Scientist: The target is an EDD domain protein of the DegV family from Amedibacillus dolichus, possibly a single domain of it. The binder is a 74-residue minibinder.

Target sequence: MIRILADTSTLYSTAEGKEKNIIITPLSVSLDNQTYREFDEISSKQFLEMLKNGSMPVSSQPSIGDKMDIYASYENDEIIDLTIADGLSGTYQSACMARSEQPHAKHIHVVNTTTLCGPHRYLVQKAIKLVEQGIGCEEILAALQESINDNISFLIPQDYSFLKRGGRLTPAAAALGGLLKLVAIMTQTSDGSRLEKYAVKRTWKGAMEEMLKCFKERGINQDYYISVAHADNLERAEYVKSIVEKELQCEVEILELSPVFITQGGPGCVALQAIKR

Starting binder: MRRLSDEEMRALIRKYVADLKELAKESYPASRGAAEEVREKVEALIREHARSPEQAEELRRFFREAVRGVRLPA

What is the site like?

Colleague: It combines a helical surface, including the target's Ile64, Met97 and Glu101, with the Ser59–Ser60 strand and loops bearing Asp86, Gly87 and Arg168. All structures and outcomes here come from computational prediction rather than measurement.

Scientist: What does Arg68→His do in the binder's third helix?

Colleague: It is predicted to be damaging. Backbone bonds to the target's Ser63 and Gly65 survive, but the salt bridge to Asp69 becomes a hydrogen bond, suggesting that the charge matters.

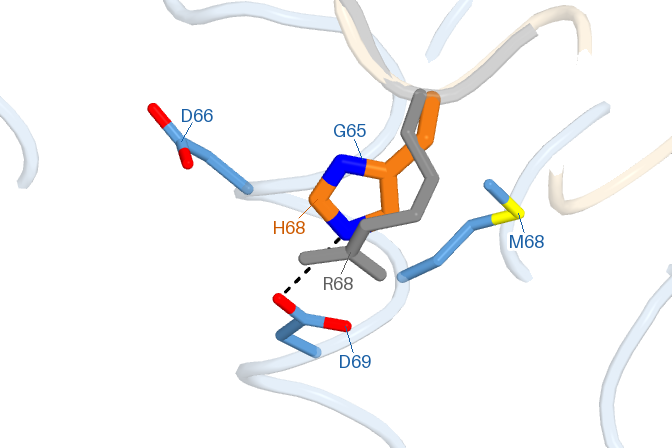
Arg68→His near Gly65 and Asp69, with the old side chain gray, the new one orange and target residues blue. Each close-up shows one of several predicted models, with close polar atoms joined by dashes; the discussion ignores those that don't recur across predictions.

Scientist: And Ala35→Gly, in the second helix?

Colleague: That should be tolerated, with no predicted gain. Either residue only grazes the target's Met97, so the methyl group probably contributes little.

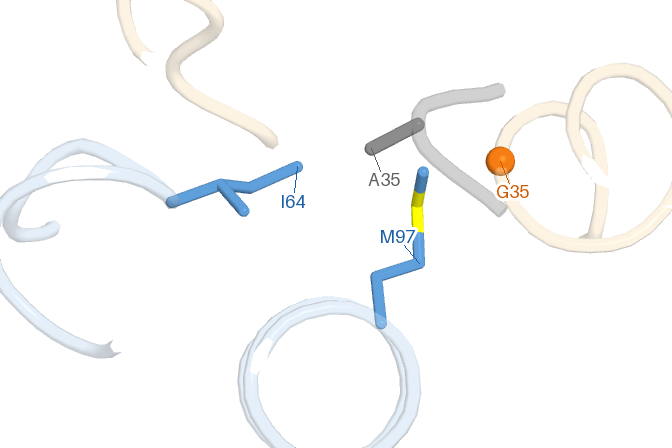
Ala35→Gly near the target's Ile64 and Met97.

Scientist: What about Tyr28→Trp in a loop, with Arg64→Pro in the third helix?

Colleague: Together they are predicted to be severely damaging, leaving no reliable placement. In the baseline, Tyr28 lies against the target's Gly87, Ser89 and Arg168, while Arg64 touches Met68 and pairs with Glu101. Tryptophan may crowd the loops and proline may distort the helix, but their effects are inseparable here.

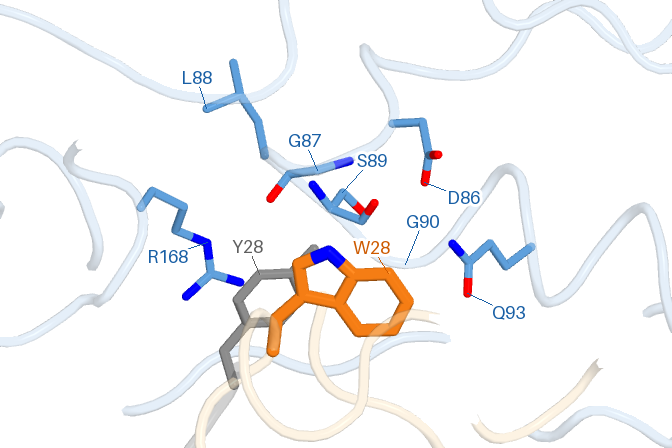
Tyr28→Trp near the target's Gly87, Ser89 and Arg168.

Scientist: How does the loop mutation Arg32→Leu fare?

Colleague: Predicted binding is about unchanged. Leucine still touches the target's Gly87. Losing the salt bridge to Asp86 may be offset by removing a positive charge near Arg194.

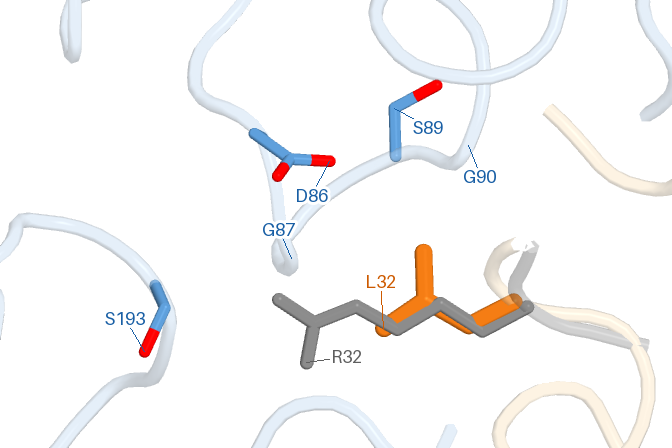
Arg32→Leu near the target's Asp86 and Gly87.

Scientist: And Val67→Ala, in the third helix?

Colleague: Expect a much weaker binder, with no dependable pose. Valine rests against the target's Ile64, and alanine is probably too small to maintain that hydrophobic contact.

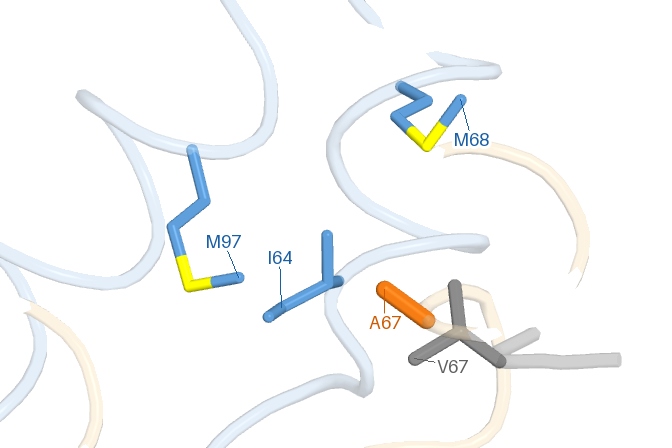
Val67→Ala near the target's Ile64, Met68 and Met97.

Scientist: What if Arg32→Glu reverses that loop charge?

Colleague: It is predicted to be tolerated, without improvement. A salt bridge to the target's Arg194 replaces the one to Asp86, apparently an even trade.

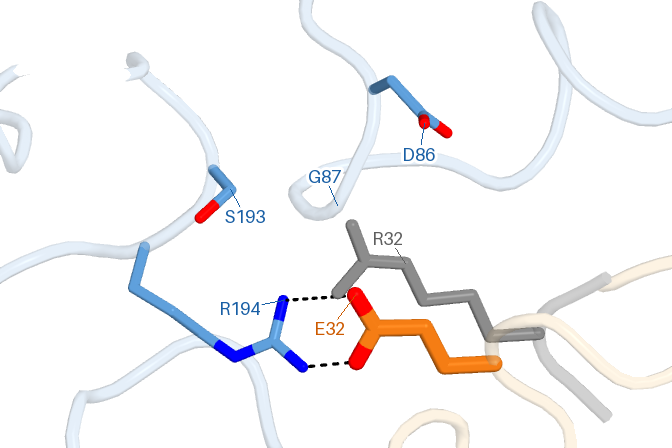
Arg32→Glu near the target's Asp86 and Arg194.

Scientist: And Arg32→Tyr?

Colleague: This mutant is expected to be a stronger binder and becomes the baseline. Tyrosine hydrogen-bonds to the target's Asp86, keeps touching Gly87 and reaches Gly90 and Gln93. A neutral, polar ring plausibly fits this surface without repelling Arg194.

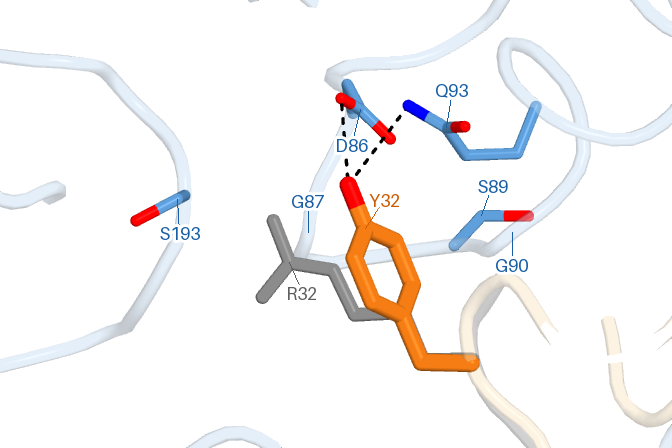
Arg32→Tyr near the target's Asp86, Gly87, Gly90 and Gln93.

Scientist: What happens with Tyr28→Glu and Pro29→Asn in the same loop?

Colleague: The pair is predicted to be very damaging. Glutamate pairs with the target's Arg168, and asparagine adds a hydrogen bond to Gly167, which proline only touches. However, tyrosine's contacts with Gly87, Ser89 and Gly90 vanish, and the binder's tail rearranges. Losing the ring may be costly, though losing proline's rigidity could also matter.

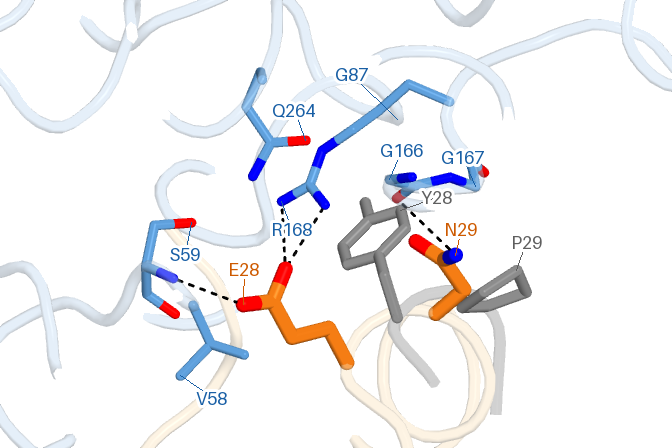
Tyr28→Glu and Pro29→Asn near the target's Gly87, Gly167 and Arg168.

Scientist: And Tyr28→Phe alone?

Colleague: The prediction is that it is tolerated, roughly matching the baseline, which keeps tyrosine. Hydrogen bonds to the target's backbone disappear, but the ring still meets Gly87, Ser89 and Arg168. The hydroxyl seems dispensable.

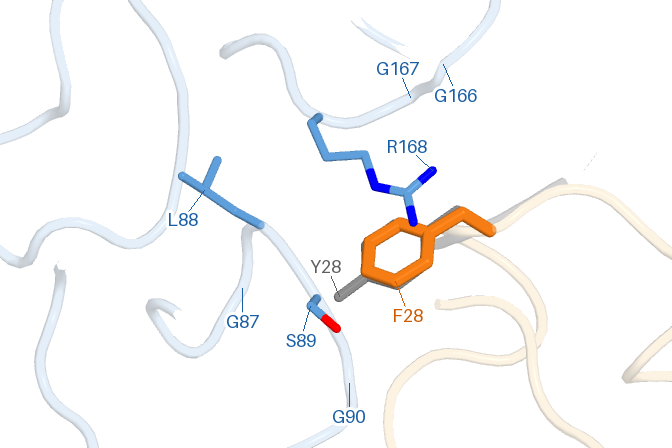
Tyr28→Phe near the target's Gly87, Ser89 and Arg168.

Scientist: What about Arg64→Leu with Arg68→Leu, both in the third helix?

Colleague: A far weaker binder is expected, and its position is uncertain. The arginines form salt bridges with the target's Glu101 and Asp69, respectively. Leucine can form neither, a likely explanation, though each mutation's share is unknown.

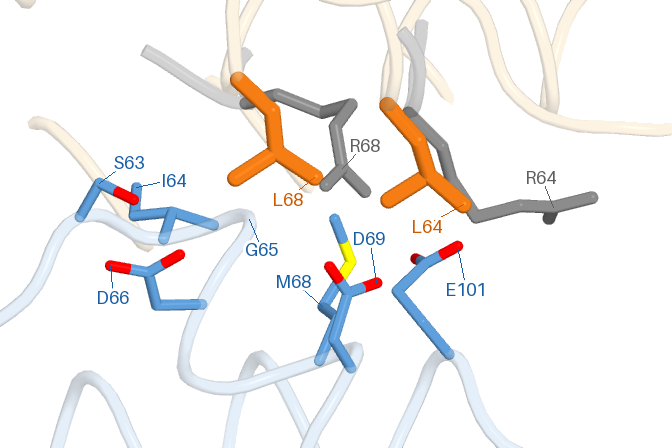
Arg64→Leu and Arg68→Leu laid onto the baseline's pose, near the target's Asp69 and Glu101.

Scientist: And Ala74→Leu, at the tip of the tail?

Colleague: That is predicted to be advantageous and is carried forward. Leucine keeps alanine's contacts with the target's Ser59, Ser60 and Ser89, reaches Leu27 and Val260, and adds a backbone bond to Gly90. Filling hydrophobic space probably outweighs the binder's Pro29 losing touch with Gly167.

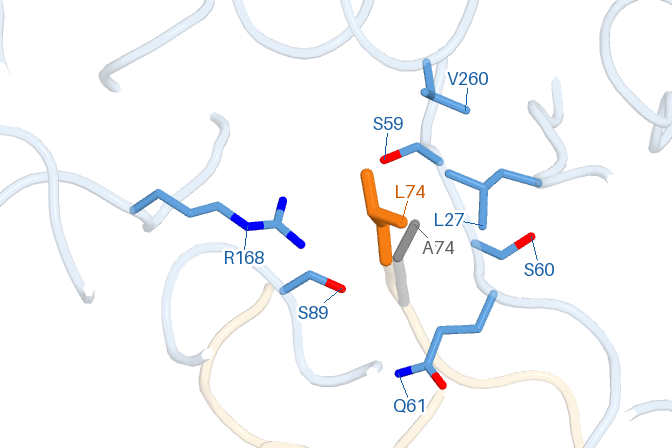
Ala74→Leu near the target's Leu27, Ser59, Ser89 and Val260.

Scientist: What comes of Tyr32→His in the loop, with Glu43→His in the second helix?

Colleague: Stronger binding is expected, so both enter the baseline. His32 touches less than tyrosine, but retains the hydrogen bond to the target's Asp86 and contact with Gln93. His43 replaces a like-charge encounter with the target's Glu101 with a hydrogen bond, and the binder's Arg39 gains a salt bridge there. Relieved repulsion is plausible, but neither mutation can be credited alone.

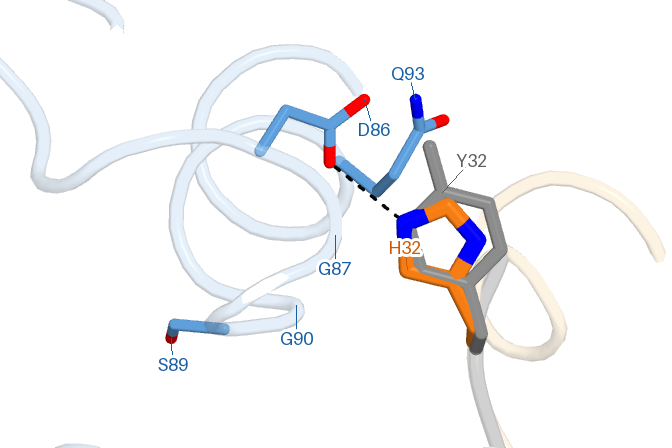
Tyr32→His near the target's Asp86 and Gln93.

Scientist: And Glu36→Leu, also in the second helix?

Colleague: It is predicted to be tolerated, leaving the baseline as it is. Glutamate only brushes the target's Met97 and Ser100. Leucine settles against Met97, and the binder's Arg39 gains a hydrogen bond to Ser100. The contacts don't explain why this brings no benefit.

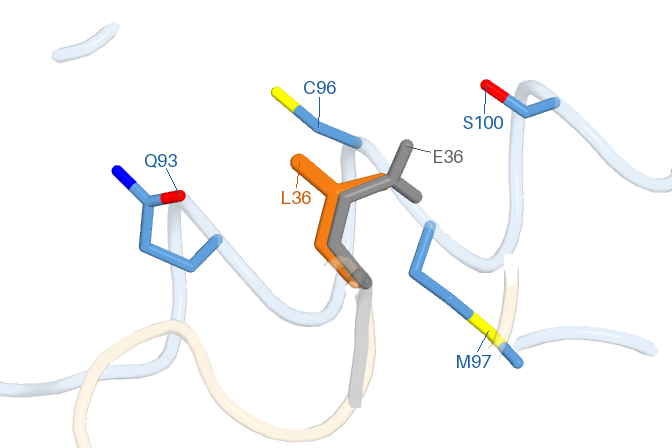
Glu36→Leu near the target's Met97 and Ser100.

Scientist: How about Arg39→Lys in that helix, with Val70→Gln in the tail?

Colleague: Their predicted effect is strongly damaging. Lysine still touches the target's Ser100 and Glu101, but loses Met97 and the salt bridge. Glutamine gives up valine's packing and backbone bond with Ile64, and the binder's Tyr28 loses its loop contacts. Either mutation could be responsible.

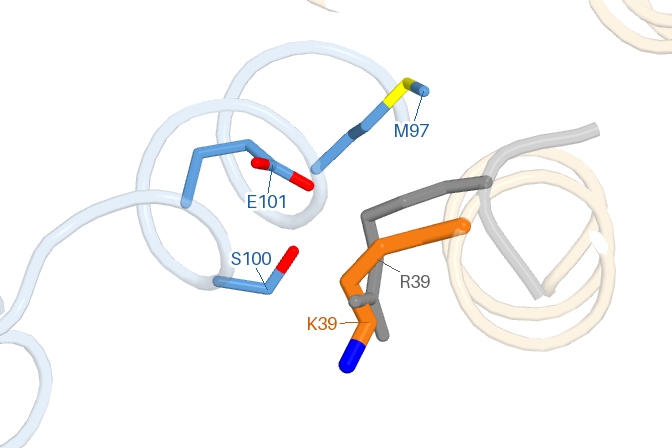
Arg39→Lys near the target's Met97, Ser100 and Glu101.

Scientist: And Arg39→Ile by itself?

Colleague: This mutant is expected to be a much weaker binder. Isoleucine touches the target's Met97 but loses Ser100 and Glu101, while the binder's His32 loses its bond to Asp86. Arginine's reach and charge both seem useful.

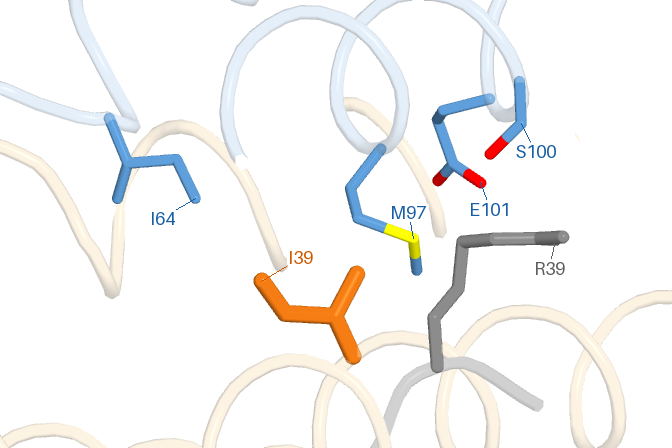
Arg39→Ile near the target's Met97, Ser100 and Glu101.

Scientist: What about Tyr28→Phe with Arg39→Ala?

Colleague: That is predicted to be damaging, though less so than isoleucine. Phenylalanine keeps the ring contacts without the hydrogen bond to the target's Gly87, and alanine retains only Met97. Since Phe28 is tolerated in an earlier baseline, losing arginine is the likelier cause. Isoleucine's branched shape may carry an extra cost.

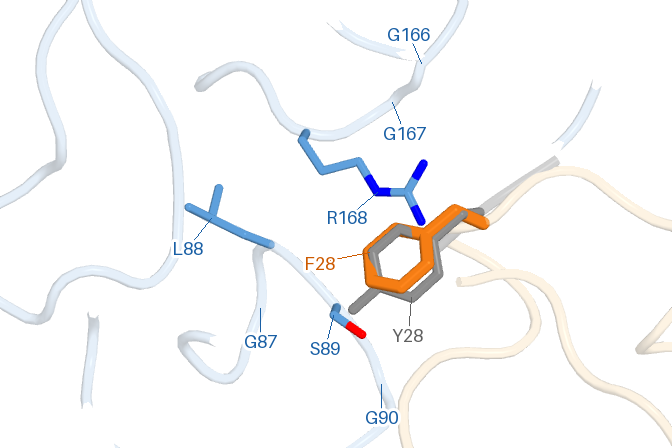
Tyr28→Phe near the target's Gly87, Ser89 and Arg168.

Scientist: Which design is best overall?

Colleague: The one carrying Arg32→His, Glu43→His and Ala74→Leu. It is expected to be a much stronger binder than the start, with a confidently modelled interface.

Final binder: MRRLSDEEMRALIRKYVADLKELAKESYPASHGAAEEVREKVHALIREHARSPEQAEELRRFFREAVRGVRLPL

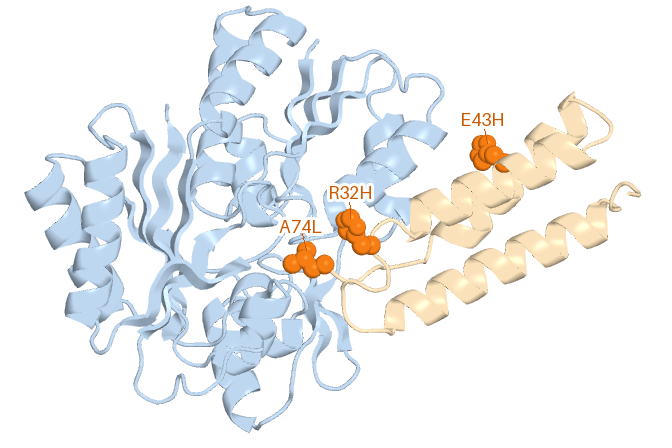
The final complex, with the target pale blue, the binder pale orange and side chains that differ from the start as orange spheres.

Scientist: So what does this target want from a binder?

Colleague: The predictions favor hydrophobic side chains in the third helix and tail: Val67, and probably Val70, against the target's Ile64, and Leu74 reaching Leu27 and Val260. The tail's backbone also bonds to Ser59 and Gln61. They favor arginines at binder positions 39 and 68, and probably 64, facing the acidic Glu101 and Asp69, with histidine at 43 a plausible partner for Glu101. Against the target's loops, they favor tyrosine or phenylalanine at 28 and a polar ring at 32 that bonds to Asp86.

Binder positions 35 and 36 appear more forgiving. The predictions argue against shrinking Val67, replacing those arginines, or trading ring packing for extra polar contacts, although several of these warnings rest on paired mutations.